# Shaping a nanobody against an ArsR-family regulator

A proline set in a helix, between a glutamate and a leucine, marks this site on the target, a bacterial regulatory protein of the ArsR family. Structures and mutation effects alike are inferred from computer predictions, not measured.

Target: MTITLPNPTSRQQSTCCTPTETTIPRPAESRDLARRLKALSDPTRLQLLQLVAAHPGGRACICDLTEPLGVTQPTVSHHMKLLAESGFVTREQQGKWAHYTIRPEALNDIGQRLASLSHPCS

Starting nanobody: QLQLVESGGGLVQAGGSLRLSCTASGSTFIMGWFRQGPGKEREFVASIFVDGGDTYYADSVKGRFTISRDNAKNTLYLQMNSLKSEDTAVYYCAAWAFSSSGRLSSHWGKGTRVTVSS

Computed backbone of the complex, before any changes:
Amino acid sequence: MTITLPNPTSRQQSTCCTPTETTIPRPAESRDLARRLKALSDPTRLQLLQLVAAHPGGRACICDLTEPLGVTQPTVSHHMKLLAESGFVTREQQGKWAHYTIRPEALNDIGQRLASLSHPCS
Amino acid sequence: QLQLVESGGGLVQAGGSLRLSCTASGSTFIMGWFRQGPGKEREFVASIFVDGGDTYYADSVKGRFTISRDNAKNTLYLQMNSLKSEDTAVYYCAAWAFSSSGRLSSHWGKGTRVTVSS
Repeated sequence: MTITLPNPTSRQQSTCCTPTETTIPRPAESRDLARRLKALSDPTRLQLLQLVAAHPGGRACICDLTEPLGVTQPTVSHHMKLLAESGFVTREQQGKWAHYTIRPEALNDIGQRLASLSHPCS
Repeated sequence: QLQLVESGGGLVQAGGSLRLSCTASGSTFIMGWFRQGPGKEREFVASIFVDGGDTYYADSVKGRFTISRDNAKNTLYLQMNSLKSEDTAVYYCAAWAFSSSGRLSSHWGKGTRVTVSS
């Protein structure tokens, strides 16, 4: 039985604890994580996300996304819609071209939720 | 100016192999190969992200062509195996680099000819 200190620090202490002290994700939380991971599970969509992220400010015009990957604009539009629906980018129409901005907080959240699985004791 | 110099083109029999090279004179974000066959529009062949090395291929070349890059030499490669007559084309090296304005701009080599005889 241990033992974590009752006074938290700014860093989580890695000790083994009883299972009753671990918060189990609710089914809705697991469904949301799965949906968001599924949105990232396409190679072309990941490459598009990389391309947007690499632009200054994490923002790219759709016109700059097609040629480097050899995909058509309707195909890019489809993939970016899926990323936007799952919260990984935002879309803004600017003149005749859509612009997409990465949401790094959404990616950080996925990273944190997966990391909590590798530290089962809290 | 970013310059791209291709080499490795030539005449090869169907079923044969050939390796193309492209050396870049400066920093790039994505590099790739395009080709233009007789009487056809230029088409995408393959690309690679310089960081991380993620690759993408046209369906017509998947399983036969491999794109790779030597970061130390700033050199892009295309290994072409199981060549077919429809692979006959001028092959262009392309690179995408960020301009001072922050836009991604394309840069193109002069091309190297590949002829696949049946």

Numbering is sequential along each chain. That proline, target P68, meets binder I30, S47 and W96. Nearby lie the target's acidic D64 and E67, a helix bearing Q47 through A54, and a loop carrying H55 and P56. Every mutation is made in the binder, on the best design so far, called the template.

## The proline and the acidic patch

The first mutant is S47->T/Y56->W. S47 hydrogen-bonds to the backbone of target P68, and Y56 lies against target T44, Q47, L69 and V71. Predicted engagement with the target intensifies. T47 keeps the hydrogen bond, while W56 meets target P43, T44 and L69. Either the added methyl or the broader ring may improve the fit. This becomes the template.

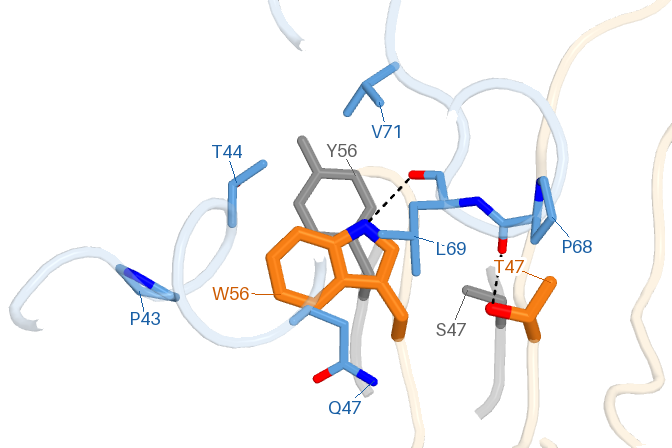
S47->T/Y56->W near target P43, T44, P68 and L69, with old side chains gray, new ones orange and target residues blue. Throughout, dashed lines are the polar contacts of just the one model drawn; a bond that most other predictions lack is treated as absent in the text.

R103->Y replaces an arginine that forms a salt bridge with target D64. The mutant is predicted to be a far weaker binder than the template. It has no reliable placement on the target, perhaps because a neutral ring poorly replaces a long, positive side chain beside an aspartate.

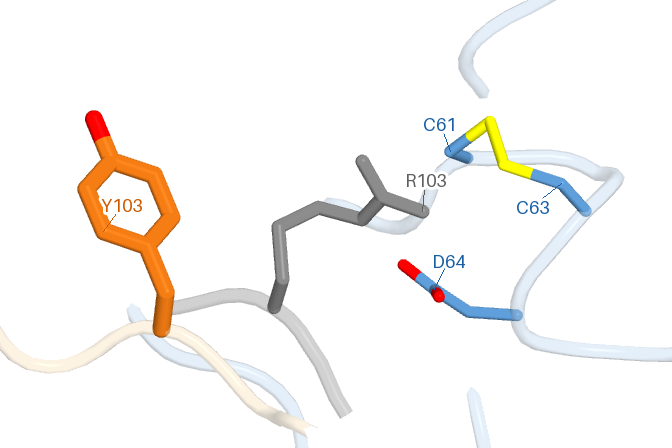
R103->Y beside target C61, C63 and D64.

In D54->S/W96->V/F98->V, the original D54 grazes target Q50, W96 covers target E67 and P68, and F98 rests on target H55 and P56. Binding is expected to be much looser. No dependable pose emerges. Shrinking two aromatics may leave gaps, though the mutations cannot be judged separately.

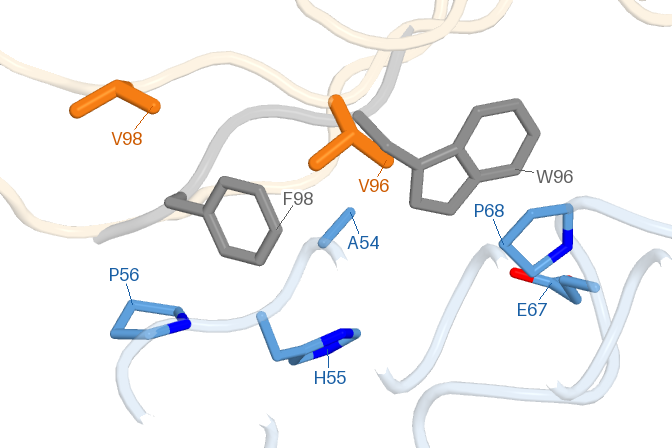
W96->V/F98->V on the template's pose, with target H55, P56, E67 and P68.

T47->R/F49->P/R103->I alters the hydrogen bond to target P68, a ring touching target Q47 and L69, and the bridge to target D64. The modelled complex seems far more loosely bound. Its geometry is uncertain; crowding by arginine, backbone strain from proline and lost charge at 103 are all plausible causes.

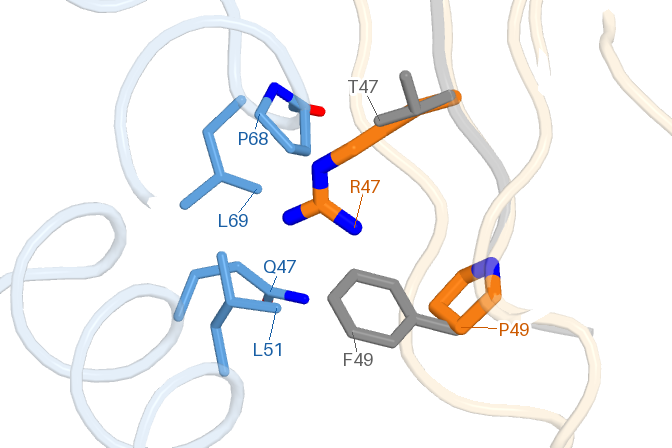
T47->R/F49->P on the template's pose, with target Q47, L51, P68 and L69.

F98->V/R103->W/L104->Q changes the ring on target H55 and P56, the arginine paired with target D64, and a leucine touching both H55 and D64. In the prediction, the binder holds much less tightly. No contacts can be trusted, but the loss of R103 alone could account for the result.

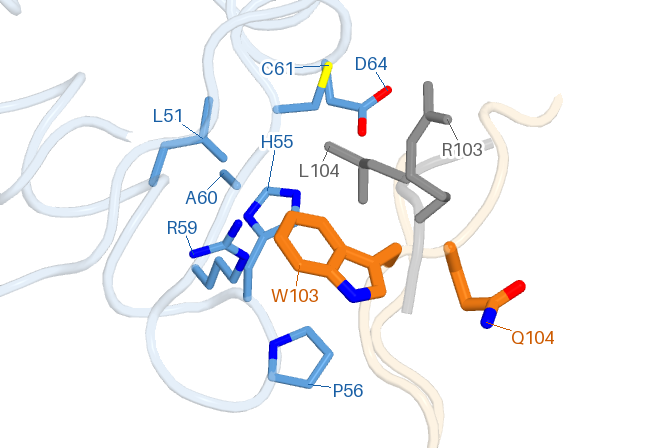
R103->W/L104->Q among target H55, P56, C61 and D64.

F49->Y/R103->Y adds a hydroxyl to the ring on target Q47 and L69 and replaces the partner of target D64. Predicted engagement fades sharply. The pose is unresolved, as with R103->Y alone, so Y49 apparently offers no rescue.

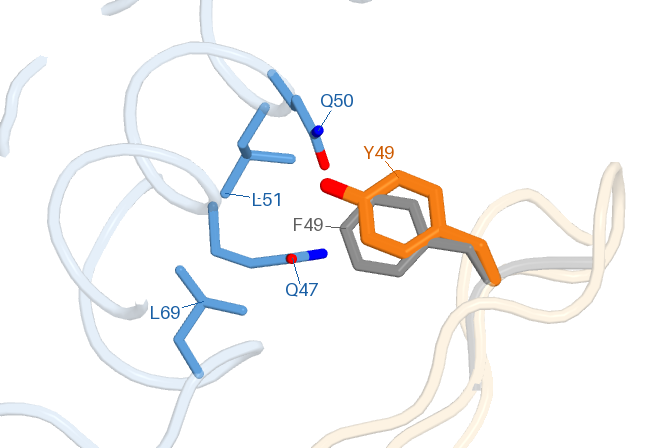
F49->Y on the template's pose, with target Q47, Q50, L51 and L69.

## The Q47 helix and its adjoining loop

In F49->L/G52->T/S106->K, F49 starts against target Q47 and L69, G52 has no stable partner, and S106 only brushes target E67. This mutant is predicted to bind more strongly. K106 forms a salt bridge with E67, L49 meets target A54, and T52 stays unengaged. Binder F29 gains target H55, while W56 loses target P43 and T44 and R103 loses its bridge to target D64. The new charge pair may help offset those losses, although it is not tested alone. All three mutations enter the template.

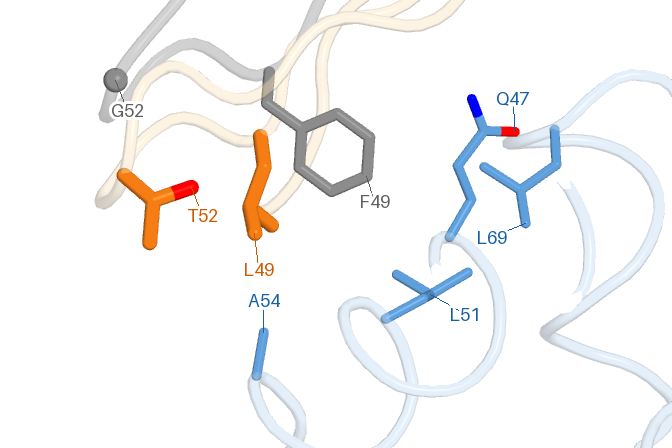
F49->L/G52->T with target Q47, L51, A54 and L69.

F98->L trims the side chain lying on target H55 and P56. Binding is expected to be tighter than the template's. L98 touches only P56, but binder R103 regains its bridge to target D64 and settles against target C61 and C63. The smaller residue plausibly lets the binder's loop seat better, so the benefit may arise several residues away. L98 is carried forward.

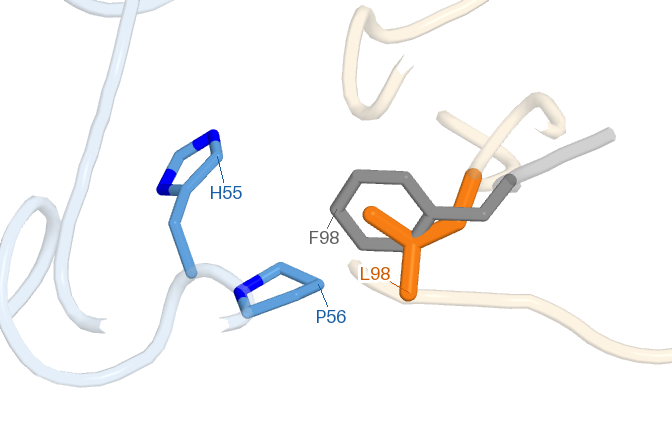
F98->L beside target H55 and P56.

L49->M/W56->Y/S99->G changes the leucine on target A54, the tryptophan on target Q47 and L69, and a serine with no lasting contact. The computed complex seems much more loosely bound. M49 merely skims target Q47 and Q50, while Y56 keeps the tryptophan's partners and hydrogen-bonds to target T44. Losing the A54 contact may matter more than gaining that bond.

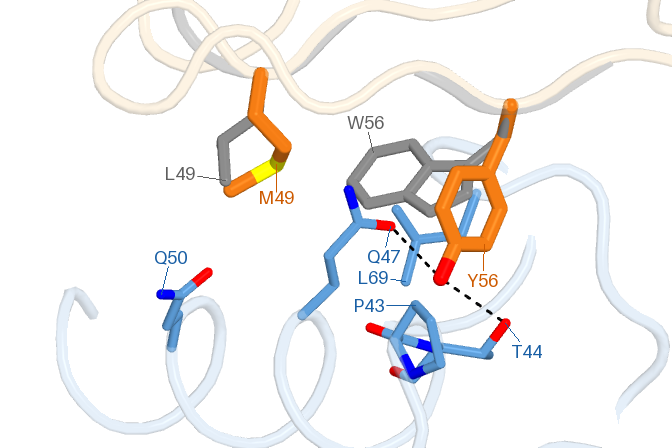
L49->M/W56->Y near target T44, Q47, Q50 and L69, with the template laid onto the mutant's pose.

## Around E67, P68 and L69

In T47->S/W56->Y/S105->Y, T47 initially both touches and hydrogen-bonds to target P68, W56 meets target Q47 and L69, and S105 has no regular partner. The binder is predicted to hold far less tightly. S47 keeps the hydrogen bond and Y56 keeps L69, but the pose shifts, and binder F29, L49 and R103 lose target H55, A54 and C61, respectively. Undoing the earlier pair of mutations may unseat the binder, though Y105 could contribute.

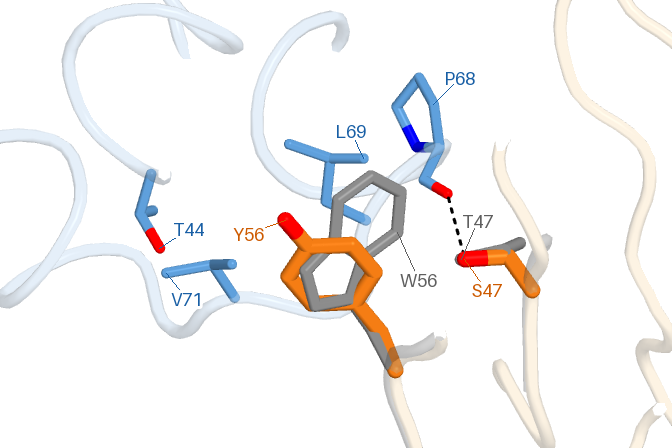
T47->S/W56->Y near target T44, P68, L69 and V71, with the template laid onto the mutant's pose.

T47->W/D54->T replaces the threonine on target P68 and an aspartate just within reach of target Q50. Modelled engagement drops steeply. No convincing pose remains, perhaps because tryptophan is too bulky to sit so near the target's backbone.

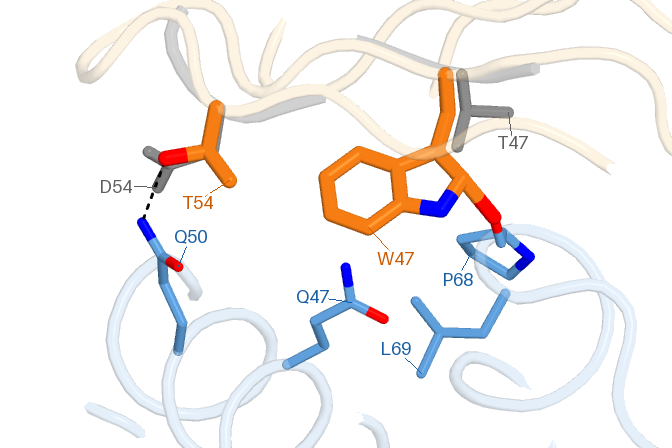
T47->W/D54->T with target Q47, Q50, P68 and L69.

I30->V/L49->I/K106->Y alters the isoleucine on target L51 and P68, the leucine on target A54, and the lysine bridging to target E67. The prediction is a far weaker binder. Its placement is uncertain, and either the lost charge pair or the reshaped nonpolar surface could be responsible.

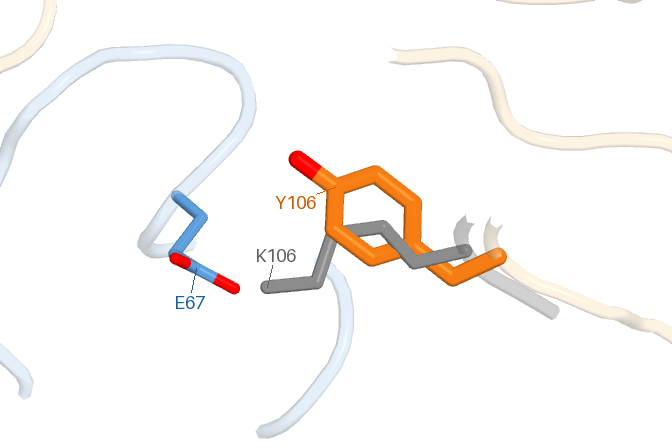
K106->Y on the template's pose, beside target E67.

W56->Q/R103->Y replaces the ring on target Q47 and L69 and the arginine on target C61, C63 and D64. Much looser binding is expected. The binder shifts: Q56 hydrogen-bonds to target T44 and Q47, and Y103 touches target P56, which binder L98 lets go. The new polar bonds apparently cannot repay the lost salt bridge and packing.

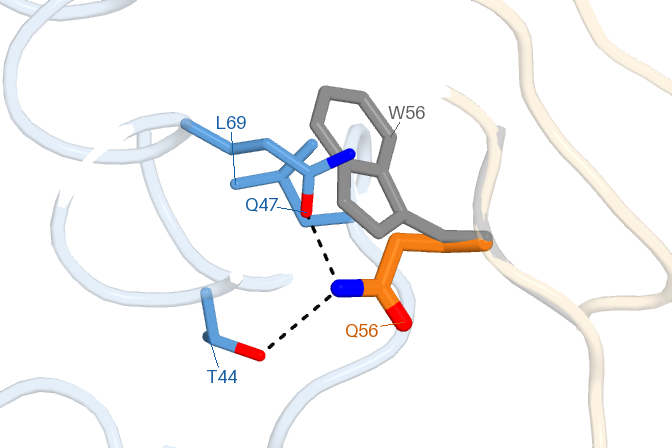
W56->Q near target T44, Q47 and L69, with the template laid onto the mutant's pose.

G102->R/K106->N changes a glycine grazing target D64 and the lysine paired with target E67. The modelled complex seems more loosely bound. N106 hydrogen-bonds to E67, and R102 sits near target R59, another positive charge. Repulsion, the missing salt bridge, or both may explain the decline.

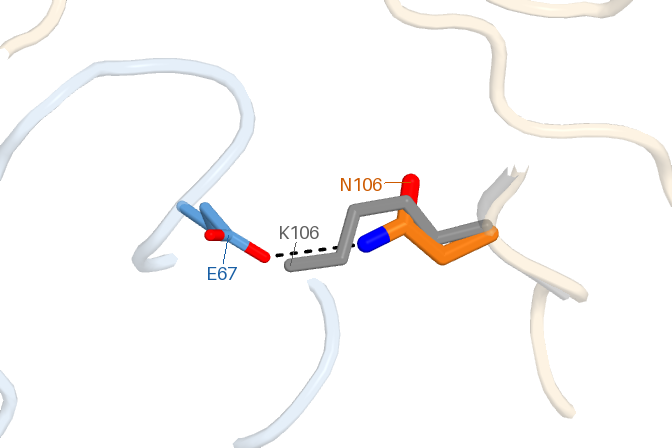
K106->N beside target E67.

T47->L puts a larger, nonpolar side chain where threonine bonds to the backbone of target P68. The binder is computed to hold much less tightly. It finds no reliable pose, and this single mutation suggests that the position needs a hydroxyl, a small size, or both.

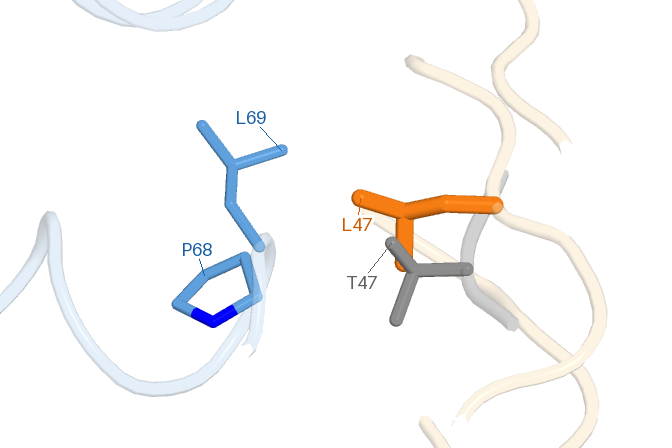
T47->L beside target P68 and L69.

## The face spanning H55 and P68

In F29->Y/W96->F/L98->F, F29 starts on target A54 and H55, W96 on target E67 and P68, and L98 on target P56. Predicted engagement weakens greatly. Y29 meets target L51 and A54, F96 keeps the same partners, and F98 spans target A54 through P56. Binder L49, R103 and L104 lose target A54, C61 and H55, respectively. Restoring F98 probably contributes, since leucine fares better there in isolation.

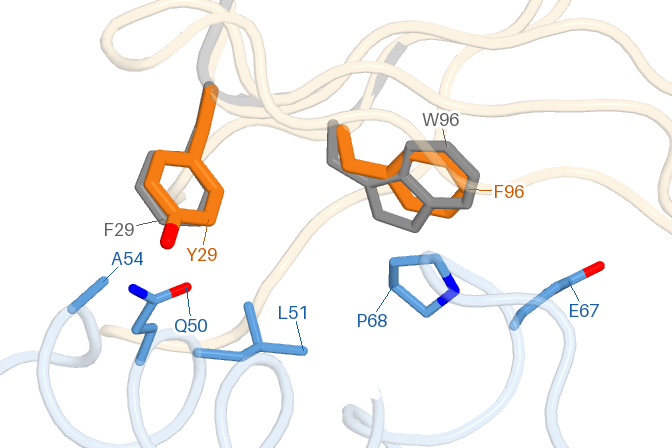
F29->Y/W96->F near target L51, A54, E67 and P68, with the template laid onto the mutant's pose.

F29->Y/R103->N/L104->Y changes the ring on target A54 and H55, the arginine on target C61, C63 and D64, and a leucine touching H55 and D64. A far weaker binder is predicted. No pose is trustworthy, consistent with short, neutral asparagine being a poor substitute for arginine, though either tyrosine may add to the cost.

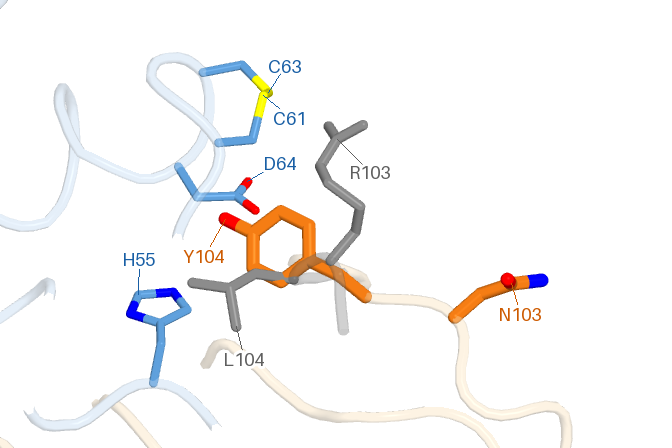
R103->N/L104->Y on the template's pose, with target H55, C61, C63 and D64.

T47->I/L104->Y replaces the threonine on target P68 and the leucine that touches target H55 and hydrogen-bonds through its backbone to target D64. Binding is expected to be far looser. The arrangement is unresolved. Isoleucine branches like threonine but lacks its hydroxyl, a likely liability, and Y104 may add crowding.

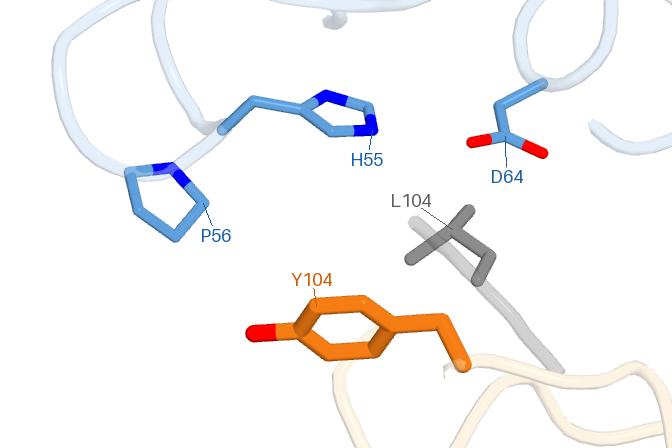
L104->Y on the template's pose, with target H55, P56 and D64.

## The whole interface

The best design carries S47->T/F49->L/G52->T/Y56->W/F98->L/S106->K. Its interface is confidently modelled, and it is predicted to bind far better than the starting nanobody.

Final nanobody: QLQLVESGGGLVQAGGSLRLSCTASGSTFIMGWFRQGPGKEREFVATILVDTGDTWYADSVKGRFTISRDNAKNTLYLQMNSLKSEDTAVYYCAAWALSSSGRLSKHWGKGTRVTVSS

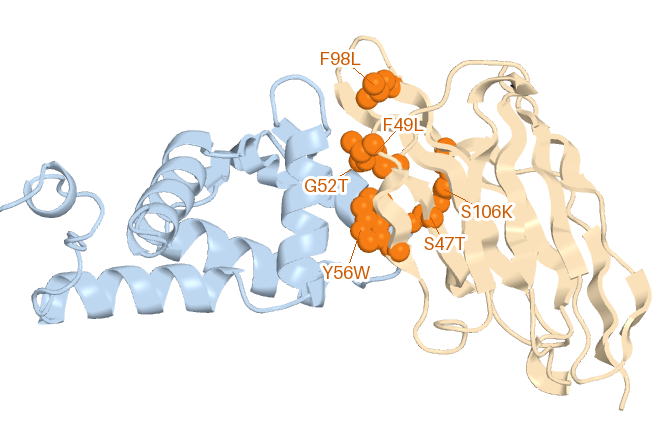
The final complex, with the target pale blue, the binder pale orange and side chains differing from the start as orange spheres.

The predictions favor a small hydroxyl-bearing residue at binder position 47, here threonine, bonded to the backbone of target P68. They also favor long, positive side chains facing the acidic patch: R103 for target D64 and, on less direct evidence, K106 for target E67.

Nonpolar packing surrounds these polar links. Binder I30 and W96 cover target P68, F44 and W56 meet target L69, and F29, L49 and L104 line target A54 and H55. Against target P56, leucine is favored over phenylalanine at binder position 98.

The clearest things to avoid are a larger side chain without a hydroxyl at 47 and a neutral replacement at 103. Positive charge near target R59 is also suspect, as is giving up established packing for an extra hydrogen bond.